# Mutating an antibody against a Flavobacterium sorting-signal protein

The target is a T9SS sorting signal type C domain-containing protein from an unclassified Flavobacterium, and the sequence here may be just one of its domains.

Target sequence: TNPVFNSNQVIIYKNPSNDFVINTGNAIMSIVKVFDIRGRLIQEKKAINANHTIINVGDTNEVLLVQITSQDGVVVTKKVIR

Starting binder, an antibody Fv: VH: QVQLVQSGAEVKKPGSSVKVSCKASGYTFSNYTMHWVRQAPGQGLEWIGYILLLVDVIEYNQKFKDKATITADESTNTAYMELSSLRSEDTAVYYCARLWGSEHYWGQGTLVTVSS VL: DIQMTQSPSTLSASVGDRVTITCSASSSIDDPHWYQQKPGKAPKLLIYTTSNLASGVPARFSGSGSGTEFTLTISSLQPDDFATYYCHQMNSNPLTFGQGTKVEVK

The two are predicted to dock like this:
Amino acid sequence: TNPVFNSNQVIIYKNPSNDFVINTGNAIMSIVKVFDIRGRLIQEKKAINANHTIINVGDTNEVLLVQITSQDGVVVTKKVIR
Amino acid sequence: QVQLVQSGAEVKKPGSSVKVSCKASGYTFSNYTMHWVRQAPGQGLEWIGYILLLVDVIEYNQKFKDKATITADESTNTAYMELSSLRSEDTAVYYCARLWGSEHYWGQGTLVTVSS
Amino acid sequence: DIQMTQSPSTLSASVGDRVTITCSASSSIDDPHWYQQKPGKAPKLLIYTTSNLASGVPARFSGSGSGTEFTLTISSLQPDDFATYYCHQMNSNPLTFGQGTKVEVK
């Protein structure tokens, strides 16, 4: 069977303050990293220890890649548009 | 552990073409950029372009747009770069590299020598 | 195109010296990287995003800067540090490298 933490559990949306809100359902996140399509690290948040977090990546119209690591070390990558 | 293994050195005549391969292992190939960088003898590093399969993007340095063609085969985790209309100034070591975030991995390099 | 200009091009130093290499960008960039390269070898990442030490890199290496001016510092040069160093920007296409700084034995 697939790990509990997979792409379908991850919901990412923008709040009224234009931050990315990340919810992983039943899984607990440890690290979130945000990259541009060239592979450049834009933002990193460590020691989250929660199933939700908020990331501000600034104003951009770029496609971004959000890489989310669970406490168990499972990695999910989601494409988002700023 | 991430590994990038490139095809062997090539000696080519002017006007011909060459296709360099870069086989990746140890990570989900499609989720990371694969860049190509060259270094002529005794010279610095020069970026050629990259491919990112996750979002179907290939970008080139304008200088190399008509020289290089970057492709990838996800079923074999292999990136390719083809150089066309080779000239002596294309003699260089060509690297593939995963230039992603805080962890960068480079292939061992492929020497392409173009001479009559 | 964003040009990356390193200074100096060559630097003669002795073990134990404090070494500073500068990198100037032709327009503002956010987060250059620094690489070390030894003859016949692929480059090795030292510093990512201006000031963050890559995994396994000794603490004697540090990076700083903002805008268009960036530095790589080696606080106490060791025998393993004689090499060529490159700054690198990934802010815009084309991705560019500085011309390199060779650190050699005095």

The site on the target combines a loop, Asp36 to Arg40, with the strand residues Phe35, Val63, Leu65, Gln67, Thr77, Lys78 and Lys79. Binder residues are labelled heavy or light and numbered sequentially along each chain; unlabelled residues are the target's.

None of these binders has been made or tested, so every structure and binding effect is a prediction. Each step mutates the running best, which is initially the starting design.

## Heavy Ser102 to Tyr

Heavy Ser102, in CDR-H3, has no steady contact with the target. What happens to predicted binding when it becomes Tyr?

It stays put, and the running best stands. The tyrosine hydrogen-bonds to Lys33 and Glu44 and rests against Lys33 and Leu41, but light Asn91 loses its hydrogen bond to Arg40. Gain and loss may cancel.

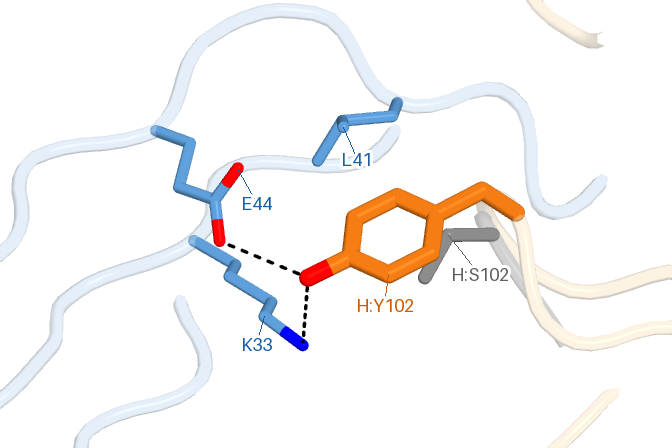
Heavy Ser102 to Tyr near Lys33, Leu41 and Glu44, with the old side chain gray, the new one orange and target residues blue. Each close-up shows one of several predicted models, with close polar atoms joined by dashes; the text counts only contacts that most of the models share.

## Heavy Thr33 to Ser and heavy Trp100 to Ser

Heavy Thr33 (CDR-H1) lies against Arg38, and heavy Trp100 (CDR-H3) covers Phe35, Gly39 and Leu65. True or false: with Ser at both, predicted binding is weaker than in the running best.

True, so neither is kept. Heavy Ser33 hydrogen-bonds to the Arg38 backbone, but heavy Ser100 only grazes Phe35 and Gly39. Uncovering this nonpolar patch is the likely cost, although neither mutation is tried alone.

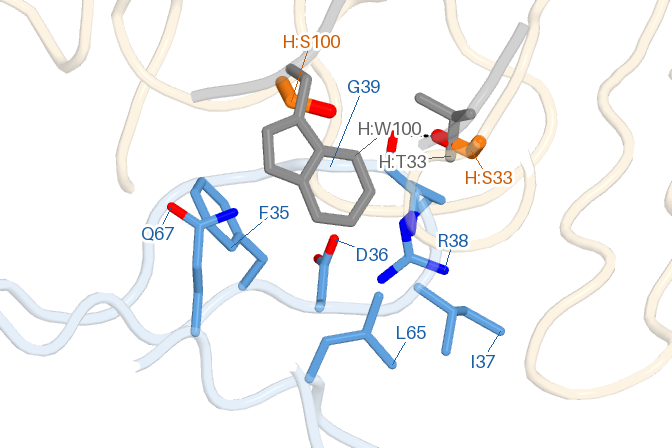
Heavy Thr33 to Ser and Trp100 to Ser, with Phe35, Arg38, Gly39 and Leu65.

## Heavy Tyr32 to Phe

Heavy Tyr32, in CDR-H1, hydrogen-bonds to Gln67. Is Phe a neutral change for predicted binding?

No, it is detrimental and is dropped. Phenylalanine keeps the ring but makes no steady contact, which suggests that the hydroxyl provides the link to Gln67.

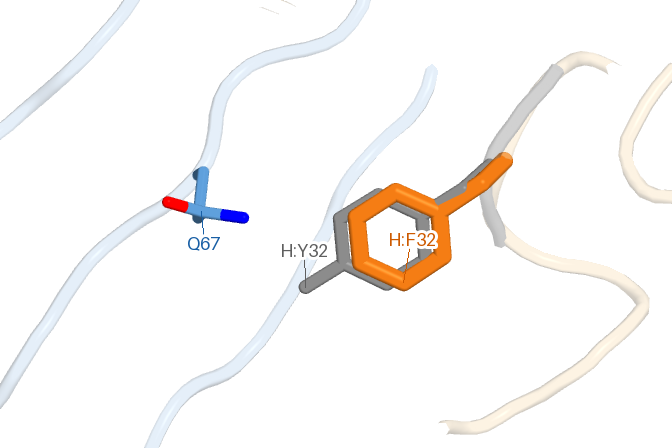
Heavy Tyr32 to Phe beside Gln67.

## Heavy Tyr32 to Trp

The same partner of Gln67 now becomes Trp. What is binding expected to do?

It falls sharply, and the tyrosine stays. The complex can no longer be modelled with confidence. Tryptophan can donate a hydrogen bond, but its larger ring probably cannot present the donor where the hydroxyl sits.

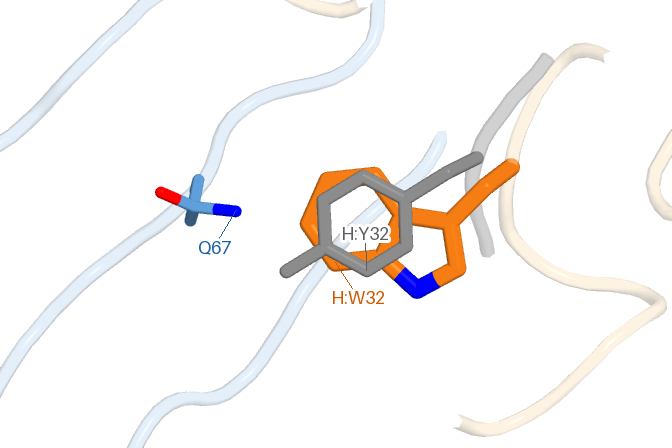
Heavy Tyr32 to Trp beside Gln67.

## Light Tyr48 to Met and light Met90 to Trp

Light Tyr48, in the framework, brushes Leu41. Light Met90, in CDR-L3, lies against Arg40 and hydrogen-bonds through its backbone to Arg38. True or false: Met and Trp, respectively, weaken predicted binding.

True, and by a wide margin, so both are discarded. No reliable pose emerges. Tryptophan may crowd the target loop, but the framework mutation could also be responsible.

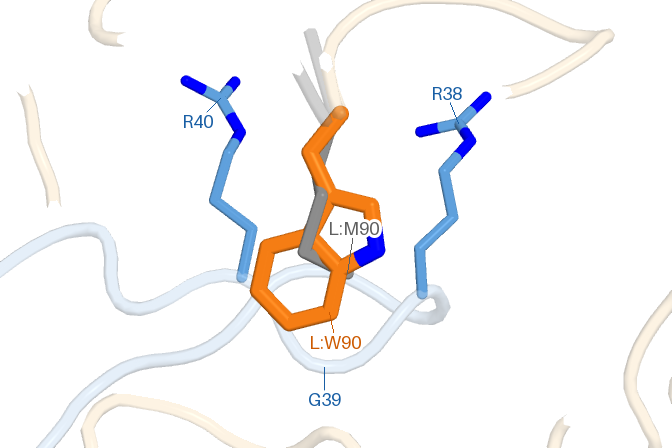
Light Met90 to Trp with Arg38, Gly39 and Arg40.

## Light Asp31 to Val

Light Asp31, in CDR-L1, sits against Arg40 and forms a salt bridge with it. Is Val neutral for modelled binding?

Yes, roughly, and the running best is unchanged. Valine makes no steady contact, and light Met90 loses its backbone bond to Arg38. The salt bridge may be worth little because water competes for exposed charges.

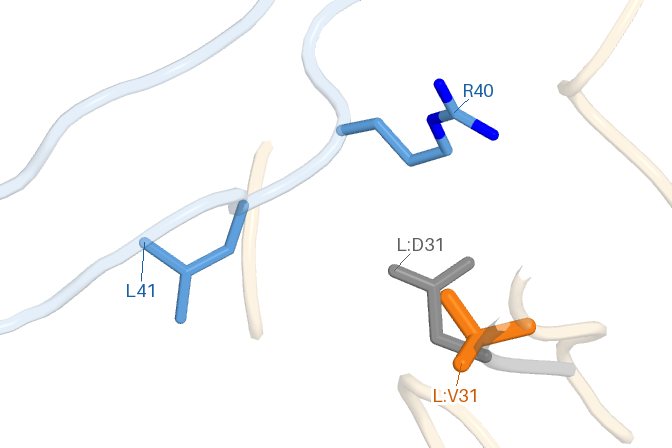
Light Asp31 to Val near Arg40 and Leu41.

## Heavy Thr33 to Asn and heavy Val55 to Ala

Heavy Thr33 touches Arg38, and heavy Val55 (CDR-H2) touches Lys79. What happens to predicted binding with Asn and Ala, respectively?

It increases, and this pair becomes the running best. Heavy Asn33 hydrogen-bonds to the Arg38 backbone, while heavy Ala55 just skims Ile37, Val63 and Lys79. Heavy Leu52 gains contact with Leu65, and heavy Leu54 with Thr77. The amide may anchor the target loop, or the smaller alanine may let its neighbors settle closer; the pair shares the credit.

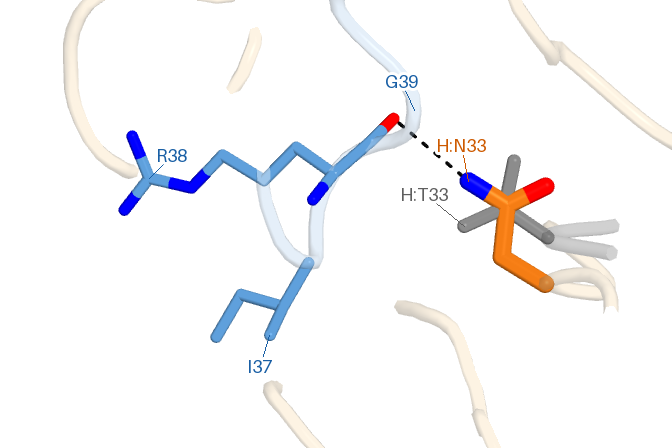
Heavy Thr33 to Asn with Ile37, Arg38 and Gly39.

## Light Met90 to Leu

In the running best, light Met90 rests on Arg38 and Arg40. True or false: the Leu variant is predicted to bind less tightly.

False; it is predicted to bind more tightly and is carried forward. Leucine keeps that packing, and its backbone hydrogen-bonds to both arginines, although light Asn91 loses its bond to Arg40. Arginine has a nonpolar stem, and the less flexible leucine may fit against it while positioning the backbone better.

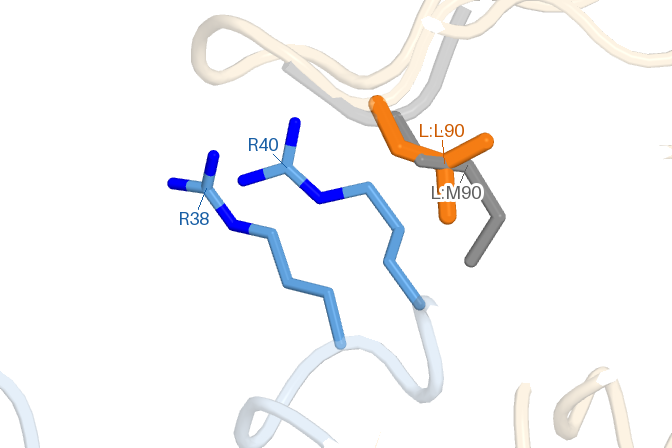
Light Met90 to Leu with Arg38 and Arg40.

## Light Leu90 to Ser and light Leu95 to Ile

Light Leu90 packs and hydrogen-bonds with both arginines, and light Leu95, also in CDR-L3, touches Arg38. Are Ser and Ile, respectively, neutral for predicted binding?

No, the pair is detrimental, and both leucines stay. Light Ser90 gives up packing on Arg38 and the bond to Arg40, and light Ile95 has no steady contact. Light Asn93 now reaches Arg38, but heavy Glu59 loses its salt bridge there. Together the mutations seem to loosen the pocket around Arg38.

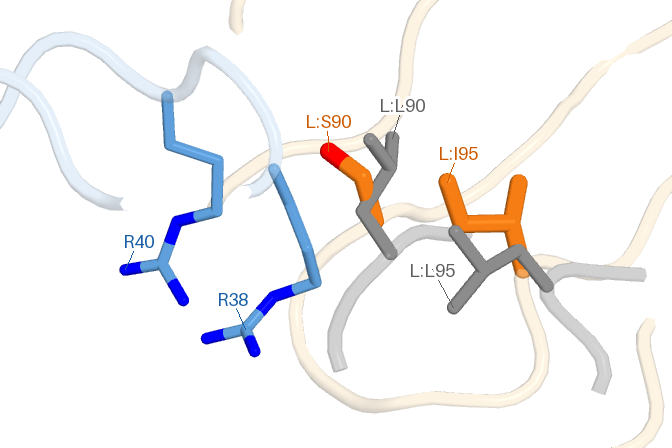
Light Leu90 to Ser and Leu95 to Ile, with Arg38 and Arg40.

## Light Asn91 to Pro

Light Asn91, in CDR-L3, hydrogen-bonds to Arg38 through its backbone. What does Pro do to computed binding?

It decreases it, and the asparagine stays. Proline keeps the bond, but light Leu90 loses its packing on Arg38 and its backbone bond to Arg40. The rigid ring probably shifts this neighbor out of place.

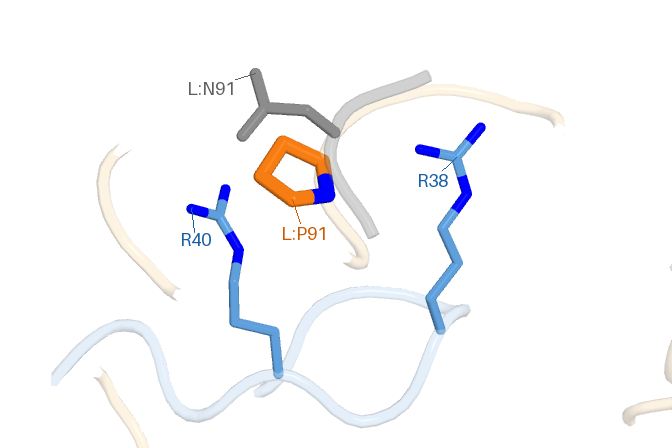
Light Asn91 to Pro with Arg38 and Arg40.

## Heavy Tyr50 to Leu

Heavy Tyr50, in CDR-H2, leans on Ile37 and Arg38. True or false: Leu weakens predicted binding.

False; it strengthens it, giving a new running best. Leucine touches only Arg38, but heavy Asn33 gains a hydrogen bond to the Ile37 backbone, and heavy His35 regains one to the Arg38 backbone. The smaller side chain likely lets the target loop sit closer to these residues.

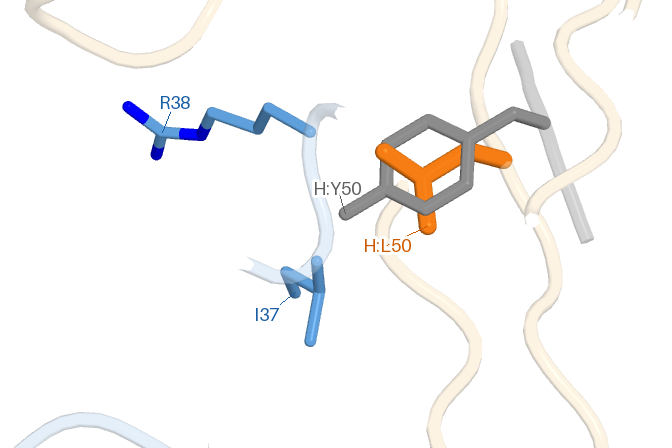
Heavy Tyr50 to Leu with Ile37 and Arg38.

## Heavy Leu54 to Asp and light Ser92 to Thr

Heavy Leu54 (CDR-H2) lies on Leu65 and Thr77, while light Ser92 (CDR-L3) grazes Arg38. Are Asp and Thr, respectively, neutral for modelled binding?

No, they are detrimental together and are dropped. Light Thr92 still grazes Arg38, and heavy Asp54 hardly reaches Leu65, Thr77 or Lys79, forming no salt bridge. Placing a charge on a largely nonpolar surface is the more likely cause.

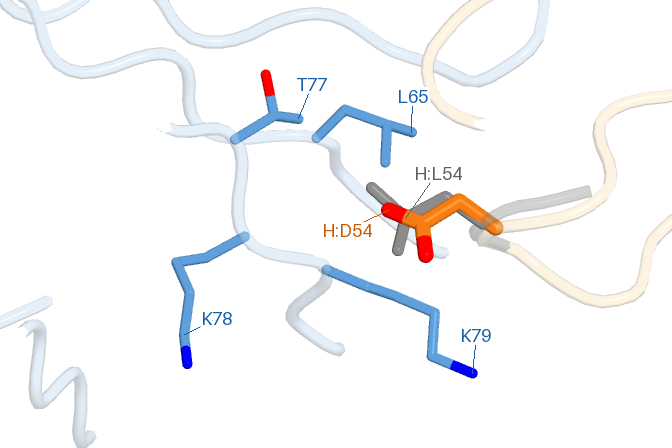
Heavy Leu54 to Asp with Leu65, Thr77, Lys78 and Lys79.

## Light Asp30 to Ile

Light Asp30, in CDR-L1, forms a salt bridge with Arg40 in the starting design but has no steady contact in the running best. What happens to predicted binding with Ile?

It stays about level, so the aspartate remains. Isoleucine brushes Arg40, and light Leu90 loses its backbone bond to that residue. This position at the rim seems to contribute little.

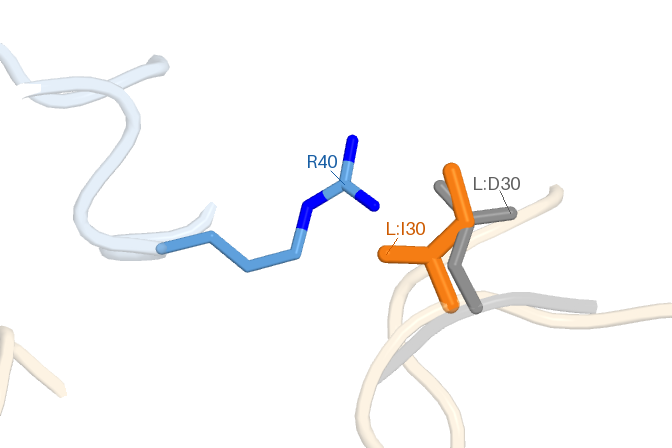
Light Asp30 to Ile beside Arg40.

## Heavy Leu54 to Gln and heavy Ala55 to Gln

Heavy Leu54 covers Leu65 and Thr77, and heavy Ala55 skims Ile37, Val63 and Lys79. True or false: Gln at both weakens predicted binding.

True, severely, and neither is kept. Heavy Gln55 reaches Leu65 and Lys79, but heavy Gln54 has no steady contact. Heavy Asn31 leaves Thr77, heavy Leu52 leaves Leu65, and heavy Tyr32 loses its bond to Gln67. The long polar side chains may together push the heavy chain off the strands.

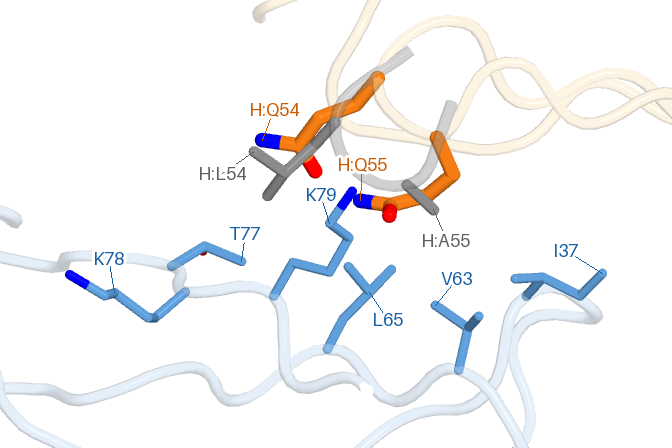
Heavy Leu54 to Gln and Ala55 to Gln, with Ile37, Leu65, Thr77 and Lys79.

## Heavy Asn33 to Tyr and light Asp30 to Tyr

Heavy Asn33 hydrogen-bonds to the backbone of Ile37 and Arg38, while light Asp30 has no steady partner. Is Tyr at both neutral for predicted binding?

No, it is highly detrimental, and the running best stands. The variant has no dependable pose. Since light position 30 tolerates Ile, crowding at heavy position 33 is the stronger suspect, though this is not isolated.

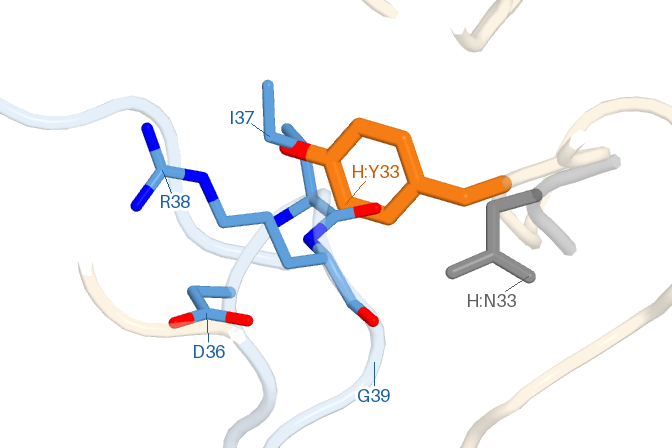
Heavy Asn33 to Tyr laid onto the earlier design's pose, with Asp36, Ile37, Arg38 and Gly39.

## The final design and what this target wants

The best design carries heavy Thr33 to Asn, heavy Tyr50 to Leu, heavy Val55 to Ala and light Met90 to Leu. It is predicted to bind far better than the start, with a confidently modelled interface.

Final sequence: VH: QVQLVQSGAEVKKPGSSVKVSCKASGYTFSNYNMHWVRQAPGQGLEWIGLILLLADVIEYNQKFKDKATITADESTNTAYMELSSLRSEDTAVYYCARLWGSEHYWGQGTLVTVSS VL: DIQMTQSPSTLSASVGDRVTITCSASSSIDDPHWYQQKPGKAPKLLIYTTSNLASGVPARFSGSGSGTEFTLTISSLQPDDFATYYCHQLNSNPLTFGQGTKVEVK

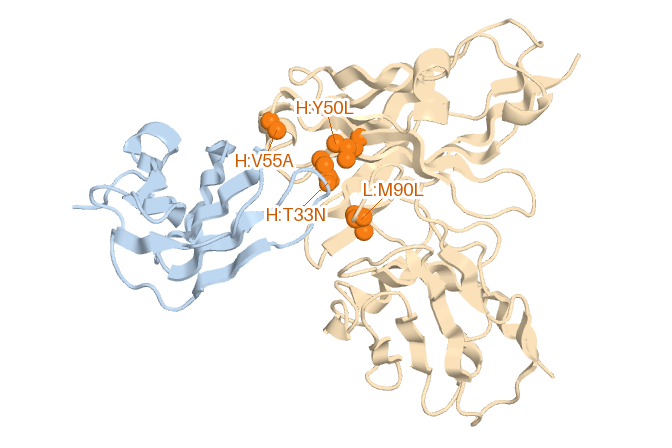
The whole final complex, with the target pale blue, the binder pale orange and side chains that differ from the start as orange spheres.

The predictions favor a close fit around the target loop, especially Arg38. Medium-sized nonpolar side chains suit it, namely heavy Leu50, light Leu90 and light Leu95, with heavy Glu59 supplying a countercharge. Heavy Asn33, His35 and Gly101 hydrogen-bond to the loop's backbone, while the backbone of light Leu90 and Asn91 engages the arginines.

On the strands, the predictions favor nonpolar cover from heavy Trp100, Leu52 and Leu54, a small residue at heavy position 55, and the hydroxyl of heavy Tyr32 facing Gln67. The acidic residues at light positions 30 and 31 each appear replaceable, and extra contacts from heavy position 102 bring no clear gain.

They argue against Phe or Trp at heavy position 32 and Pro at light position 91. Less certainly, because these mutations come in pairs, they disfavor bulky rings at heavy 33 or light 90, polar residues at heavy 54, and shrinking heavy Trp100 or light Leu90.